# Editing a minibinder against a TolC family protein

The target, a TolC family protein from an Acidobacteriota bacterium, possibly just one domain of it: MDVRNAAQAVDTAQKRVVASRLARESAEQQLAGEQKLYEVGRSTTFLLLQRQNELTAARTNELQAQTDYNKALADLQRATGSTLRVNSVTVENPNKP

The starting design, a helical minibinder of 85 residues: SIPEMIRALKKLPAAQTALLKAAKDPDVTNDEVEAAKDEVVEQLEKAAKVMEDNGQDDTADSLREQAKITKKINVKEDREAAKES

Computed backbone of the complex, before any changes:
């Protein structure tokens, strides 16, 4: 993967992390609101469980986005052929292919 | 490990959907719905432990909060209330 393609992949992955975080935060707010309604008898078991399922899906998507971002960073570091100090990823030698 | 974390989270929708379907089915007993609820709680707590072990403390805390919310659902009372409506 050349450097330009790797850099664009990092940018795309970063945008997905931001979007997925916002979606997860929204799902958390919806669950919190639904729980309050449930406690006062104004919601249902179905709606509460549906909000929980939606939060779980958003959380899984967010973790995937974060993982893809870290992978894209590692790919960029490998494509540049340089050794970088990174908080979460060990830099490897460039592949010879 | 990251694959371990993703695998733990991906098990949750099936358990949560199974509970949703069981709670709505009049042929499913309250004991069976309660067992499905216990399964959701167990899977949420297992996922939280996996996240904690991998340094994802905020996610682990959130998953444990979901487990607490699920535990507080009164299956029998809610299904009886639905029949009144």
């Amino acid at each position: 993967m050349d450097v330009r393609n790797a850099a664009q992949a990092v940018d795309t992955a970063q945008k997905r992390v931001v979007a997925s975080r916002l979606a997860r935060e929204s799902a958390e707010q919806q669950l919190a609101g639904e729980q309050k309604l449930y406690e006062v008898g104004r919601s249902t078991t179905f709606l509460l469980l549906q909000r929980q399922n939606e939060l779980t899906a958003a959380r899984t998507n967010e973790l995937q986005a974060q993982t893809d971002y870290n992978k894209a960073l590692a790919d960029l570091q490998r494509a540049t052929g340089s050794t970088l100090r990174v908080n979460s990823v060990t830099v490897e030698n460039p592949n010879k292919p | 490990s990251i694959p371990e974390m993703i695998r733990a989270l991906k098990k949750l929708p099936a358990a949560q959907t199974a509970l949703l379907k069981a709670a709505k089915d009049p042929d499913v007993t309250n004991d069976e719905v309660e067992a499905a609820k216990d399964e959701v709680v167990e899977q949420l707590e297992k996922a939280a432990k996996v996240m904690e072990d991998n340094g994802q403390d905020d996610t682990a805390d959130s998953l444990r909060e979901q487990a607490k919310i699920t535990k507080k659902i009164n299956v029998k009372e809610d299904r009886e209330a639905a029949k009144e409506s």

Let's begin with the site, a mostly helical stretch of the target. At one end, Phe46 and Leu49 offered a hydrophobic patch beside Tyr38 and Thr45. The middle was more polar, with Gln52, Asn53, Thr56 and Arg59, and Leu63 lay toward the far end. The binder's first helix ran along this surface, its third lay alongside, and its fourth reached Tyr38 and Thr45.

Every structure and outcome here was computed, so statements about binding are predictions untested by experiment. Each variant was built from the best design so far, the current lead, and compared with it.

## V41I+T70V+D78L

Variant V41I+T70V+D78L showed a predicted gain in affinity. In the binder's fourth helix, Asp78 had hydrogen-bonded to the target's Tyr38 and Thr45. Leu78 instead packed against Thr45, Phe46 and Leu49, while the binder's Glu77 took over the bond to Tyr38. In the third helix, Val70 gave up threonine's hydrogen bond to the target's Gln52, and position 41 stayed off the interface. Covering a hydrophobic patch with leucine is an appealing explanation, but the edits came together, and together they entered the current lead.

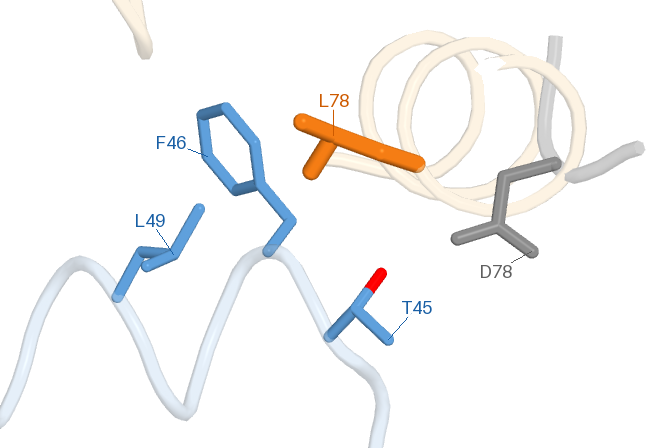
D78L beside the target's Thr45, Phe46 and Leu49, with the old binder laid onto the new pose, the old side chain gray, the new one orange and target residues blue. The close-ups each come from a single predicted structure, whose polar contacts are dashed; the description keeps to bonds found in a majority of the models.

## T59V

With T59V, predicted affinity worsened. The binder's Thr59, in the third helix, had rested against the target's Arg59. Valine only grazed that arginine, and the binder's Leu63 lost its hold on it too. The two side chains are nearly the same shape, so threonine's hydroxyl may have suited this charged neighborhood better than a methyl group. Thr59 stayed.

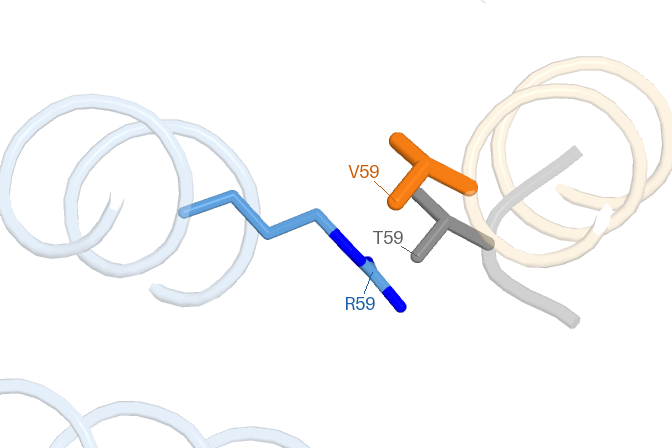
T59V next to the target's Arg59.

## S62D

Given S62D, affinity was expected to decrease. Ser62, in the binder's third helix, had hydrogen-bonded to the target's Arg59, and aspartate turned that into a salt bridge. You might expect a reward, but the binder's Gln66 lost its packing on the target's Leu31 and a hydrogen bond to Gln52. An exposed salt bridge often earns little, and this one perhaps disturbed its neighbors. The edit was dropped.

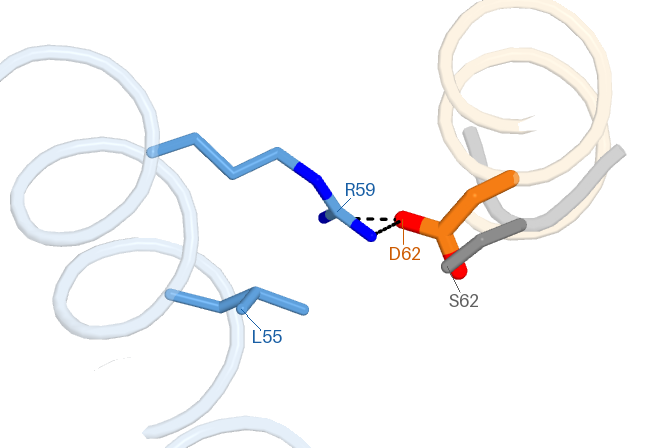
S62D with the target's Leu55 and Arg59.

## L78I

The predicted effect of L78I on affinity was detrimental. The binder's Leu78 had covered the target's Thr45, Phe46 and Leu49, whereas isoleucine just brushed Thr45. New contacts from the binder's Glu77 and Ala81 did not compensate. Isoleucine is similarly hydrophobic but branches closer to the backbone, so leucine's shape and reach probably mattered. Leu78 was retained.

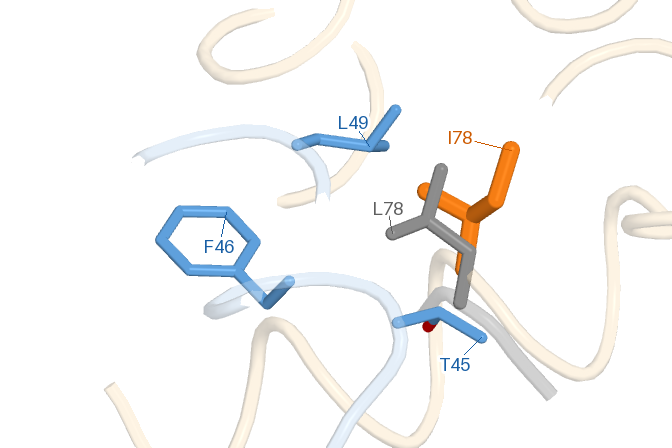
L78I facing the target's Thr45, Phe46 and Leu49.

## K24R+S62T+I69A

Versus the current lead, K24R+S62T+I69A was predicted to be the far weaker binder. Arg24, in the binder's first helix, packed on the target's Phe46 as lysine had, and Thr62 preserved the hydrogen bond to Arg59. Ala69, in the third helix, lost isoleucine's packing on the target's Gln35 and hardly reached Gln52. Alanine may have left a gap, but we cannot blame any single edit, and none was kept.

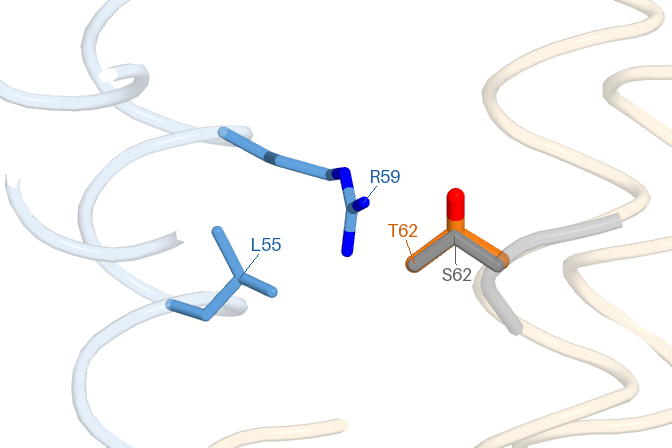
S62T near the target's Leu55 and Arg59.

## I69V

Next came I69V, modelled as a tighter binder than the current lead. The binder's Ile69 had packed on the target's Gln35, while valine made only glancing contact with Gln35, Leu48 and Gln52. The contacts do not explain the gain, though a slightly smaller side chain may have let the helix settle more comfortably. Val69 joined the current lead.

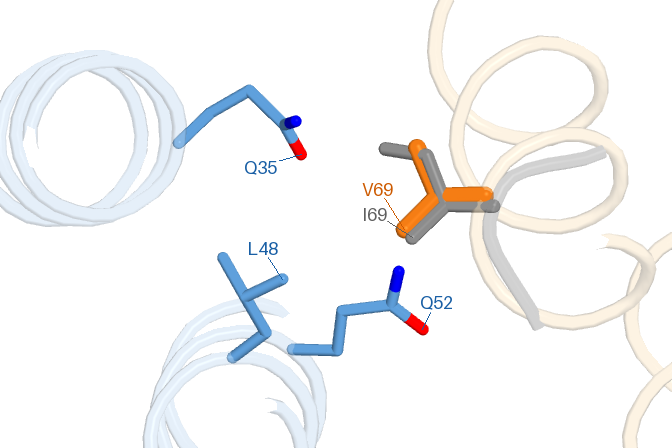
I69V among the target's Gln35, Leu48 and Gln52.

## N54A+V69I+V70T

Variant N54A+V69I+V70T brought a large loss in computed affinity. Position 54, in the binder's second helix, had no lasting target contact either way, and Ile69 touched the target as lightly as valine had. Thr70 regained its hydrogen bond to the target's Gln52, but the binder's Gln66 lost a backbone hydrogen bond with that residue and its packing on Leu31. Two of these edits undid earlier ones, so the result was consistent with favoring both valines, without isolating either. All three were discarded.

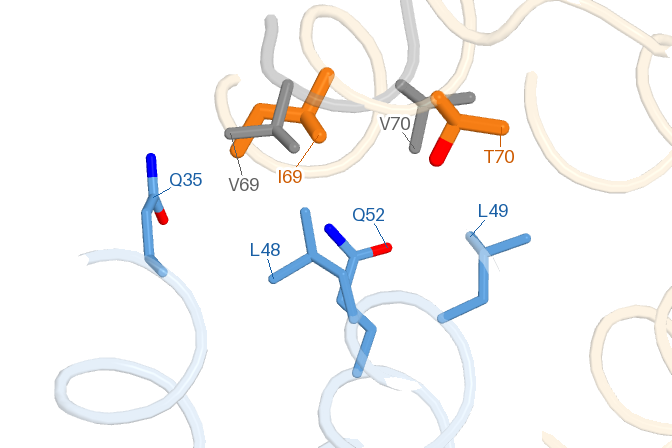
V69I and V70T with the target's Gln35, Leu48, Leu49 and Gln52.

## S62D again

When S62D was tried on the updated lead, predicted affinity worsened. Aspartate again replaced serine's hydrogen bond with a salt bridge to the target's Arg59, but here it also sat near the target's negatively charged Glu28. The binder's Leu63 lost its packing on Arg59, and its Gln66 lost a hydrogen bond there. Repulsion and disturbed neighbors plausibly outweighed the attraction, and Ser62 remained.

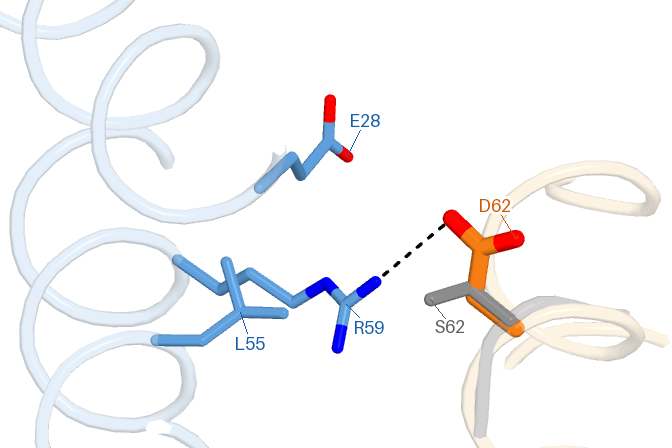
S62D with the target's Glu28, Leu55 and Arg59.

## T59Y

With T59Y, affinity was expected to fall. Tyrosine packed on the target's Arg59 just as the binder's threonine had, and the binder's Ile6 picked up the target's Gln64, so the contacts offer no clear cause. Since valine had also fared worse, this position seemed to prefer something both small and polar. The current lead kept threonine.

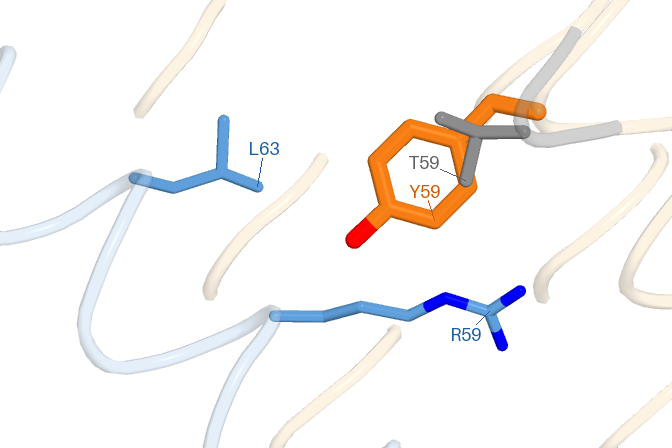
T59Y alongside the target's Arg59 and Leu63.

## Q16G+L44E+S62D

For Q16G+L44E+S62D, essentially no effect on affinity was predicted. Glycine in the binder's first helix surrendered Gln16's packing on the target's Asn53 and its hydrogen bond to Thr56. Glu44, in the second helix, skimmed the target's Gln52 as leucine had, and Asp62 again paired with Arg59 near Glu28. Aspartate alone had been unfavorable, so something presumably offset it, perhaps the new contacts between the binder's Leu9 and the target's Thr60. We cannot say which edit was responsible, and the current lead stood.

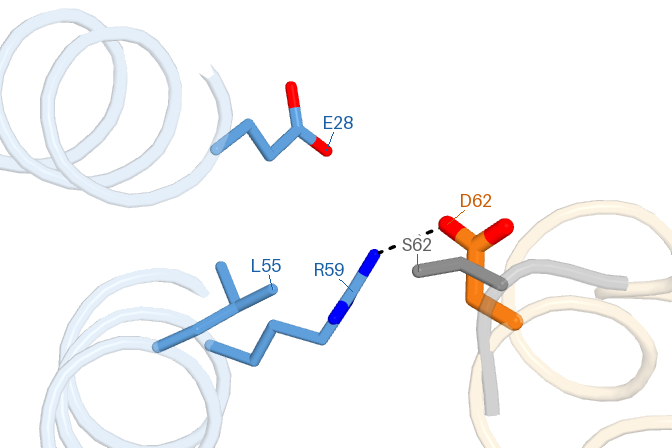
S62D in this variant, with the target's Glu28, Leu55 and Arg59.

## Q66Y

Against the current lead, Q66Y was computed to be much the weaker binder. Gln66, in the binder's third helix, had packed on the target's Leu31 and Gln52 and hydrogen-bonded to Gln52 and Arg59. Tyrosine retained only the packing on Gln52. The lost bonds are one possible cause, and another is that a rigid ring fitted poorly where a flexible side chain had been. Tyrosine was not adopted.

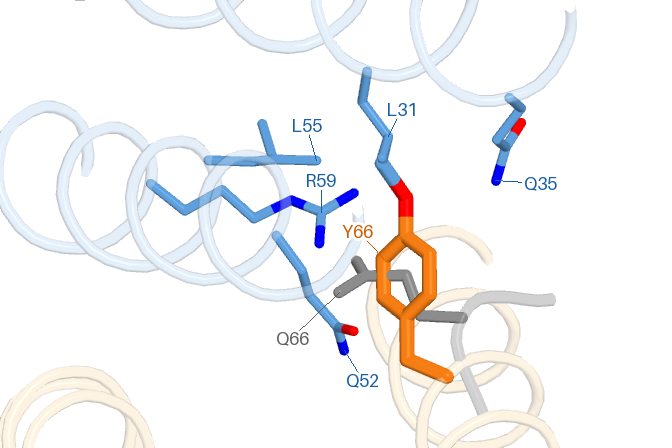
Q66Y amid the target's Leu31, Gln35, Gln52, Leu55 and Arg59.

## L63W

L63W gave a design predicted to bind about as tightly as the current lead. In the binder's third helix, Leu63 had packed on the target's Arg59, and tryptophan extended that to Thr56. Meanwhile the first helix traded contacts, with Leu9 moving from the target's Arg59 to Thr60 and Lys10 letting go of Thr60. The extra bulk apparently rearranged the packing without improving it, so leucine stayed.

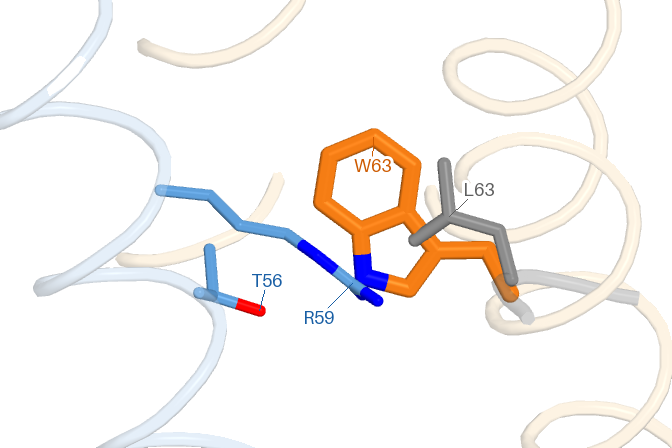
L63W against the target's Thr56 and Arg59.

## P13F

Variant P13F produced a gain in predicted affinity. Pro13, in the binder's first helix, had touched only the target's Thr56, while phenylalanine spread across Asn53, Thr56 and Ala57. The binder's Leu9 also gained Thr56 and Thr60, and its Leu20 reached Gln50. The small alanine probably left room for a ring, and removing a mid-helix proline, which lacks a backbone hydrogen-bond donor, may have steadied the helix. Phe13 was carried forward.

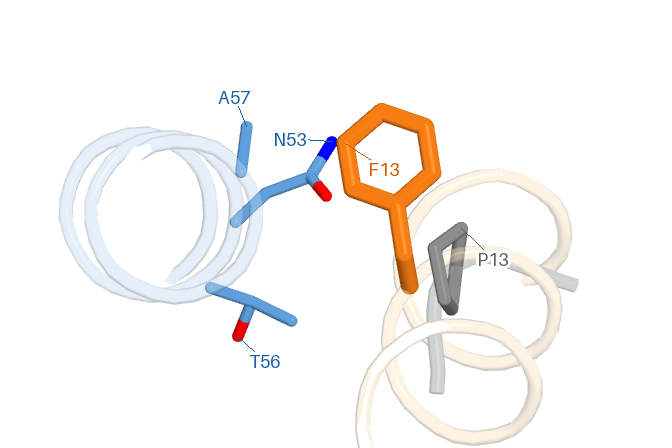
P13F over the target's Asn53, Thr56 and Ala57.

## L12R+A23S+A81P

With L12R+A23S+A81P, modelled affinity declined. In the binder's first helix, Arg12 kept leucine's packing on the target's Thr56 and added hydrogen bonds to Gln52 and Thr56, though the binder's Gln16 lost its own bond to Thr56. Ser23 loosened alanine's contact with the target's Phe46, and Pro81, in the fourth helix, lost alanine's contact with Thr44. Poorer packing or a proline-strained helix may have outweighed the new bonds, but the edits were never separated. None was kept.

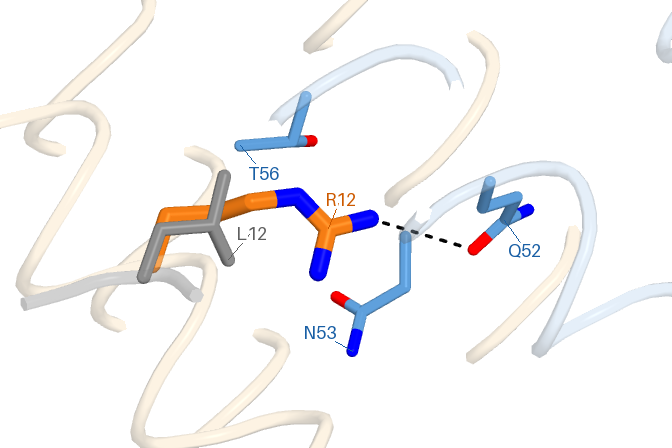
L12R near the target's Gln52, Asn53 and Thr56.

## A81V

Given A81V, affinity was expected to stay about where it was. Valine rested on the target's Thr44 just as the binder's alanine had, while the binder's Glu77 lost its contacts with Tyr38 and Thr45. The larger side chain found no new partner, which may be why it bought nothing. Ala81 remained.

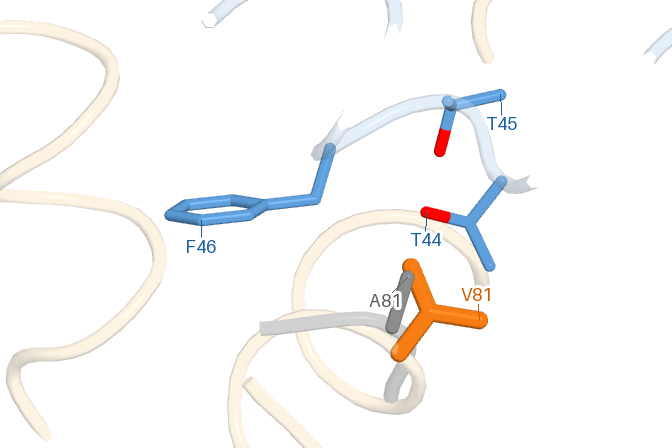
A81V by the target's Thr44, Thr45 and Phe46.

## L9S

No real effect on affinity was predicted for L9S. Leu9, in the binder's first helix, had packed across the target's Thr56, Arg59 and Thr60, and serine exchanged all that for a hydrogen bond to Thr60. On such a polar surface, the trade may have been roughly even. The current lead kept leucine.

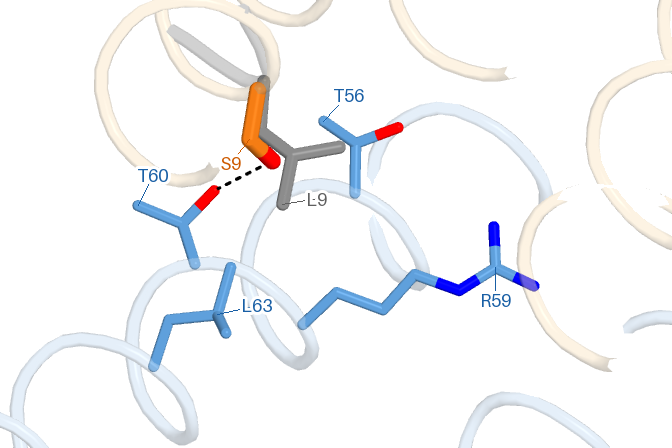
L9S with the target's Thr56, Arg59, Thr60 and Leu63.

## I2N

Compared with the current lead, I2N was predicted to bind about equally well. At the start of the binder's first helix, Ile2 had leaned on the target's Leu63, whereas asparagine hydrogen-bonded to Thr67. This edge of the interface seemed to accept either chemistry, and isoleucine was left in place.

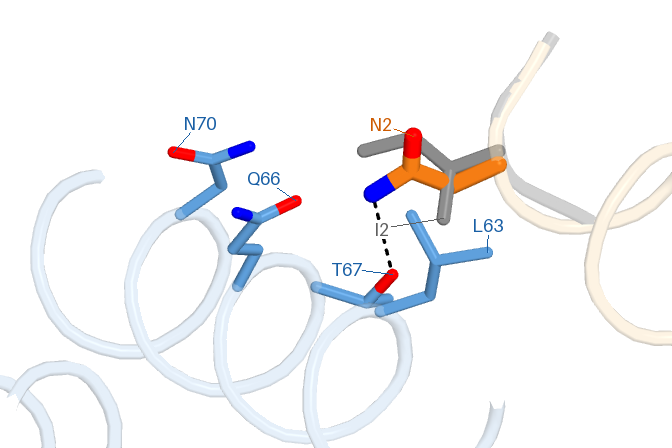
I2N near the target's Leu63, Gln66, Thr67 and Asn70.

## Q66S

Q66S yielded a design modelled to bind about as tightly as the current lead. Like tyrosine, serine at binder position 66 kept only the packing on the target's Gln52, losing Leu31 and the hydrogen bonds to Gln52 and Arg59. Although the lead had since acquired Phe13, the contrast suggests that tyrosine suffered mainly from its bulk, and that those bonds were dispensable. Gln66 stayed.

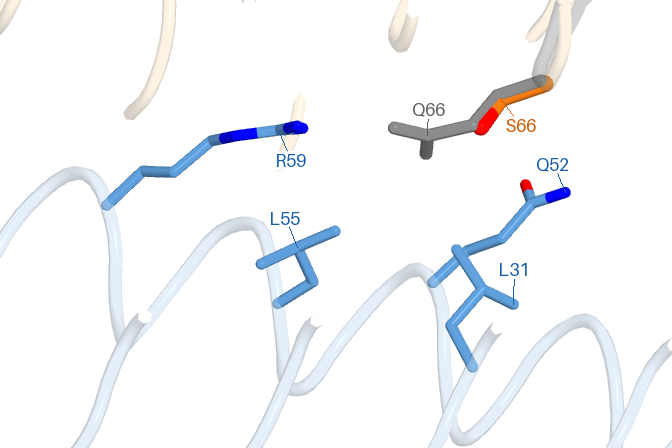
Q66S among the target's Leu31, Gln52, Leu55 and Arg59.

## The overall best design

The best design combined P13F+V41I+I69V+T70V+D78L: SIPEMIRALKKLFAAQTALLKAAKDPDVTNDEVEAAKDEVIEQLEKAAKVMEDNGQDDTADSLREQAKVVKKINVKELREAAKES

It was predicted to bind far better than the starting design, and its interface was modelled with confidence.

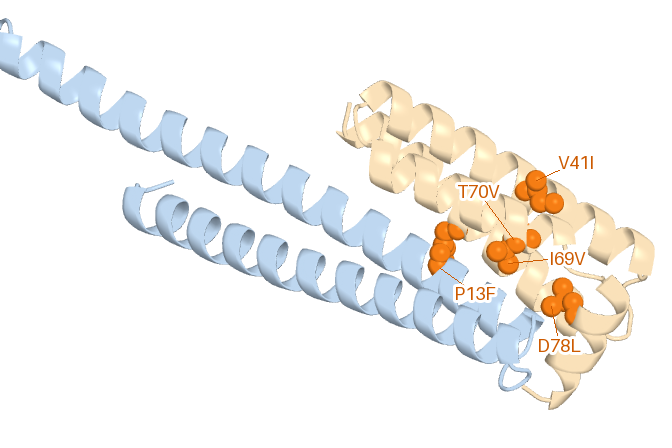
The whole final complex, with the target pale blue, the binder pale orange and side chains that differ from the start as orange spheres.

## What this target wants from a binder

So what should you take away? The predictions favor hydrophobic cover for the target's Phe46 and Leu49, supplied by the binder's Leu78 together with Leu19, Leu20, Ala23 and Ile73. At position 78, they prefer leucine to isoleucine. Over the target's Asn53, Thr56 and Ala57, they favor phenylalanine at binder position 13 in place of proline.

Around the target's Arg59, the predictions favor small, neutral, polar side chains, namely the binder's Thr59 and Ser62. Near the target's Gln52, they favor glutamine or serine at binder position 66 and valine at 69, with valine at 70 supported only in combination. Binder positions 2, 9, 63 and 81 each tolerated an alternative without predicted benefit.

The predictions argue against tyrosine at binder position 66, valine or tyrosine at 59, and aspartate on its own at 62. Across this site, they favored a well-fitting shape more consistently than an added hydrogen bond or salt bridge.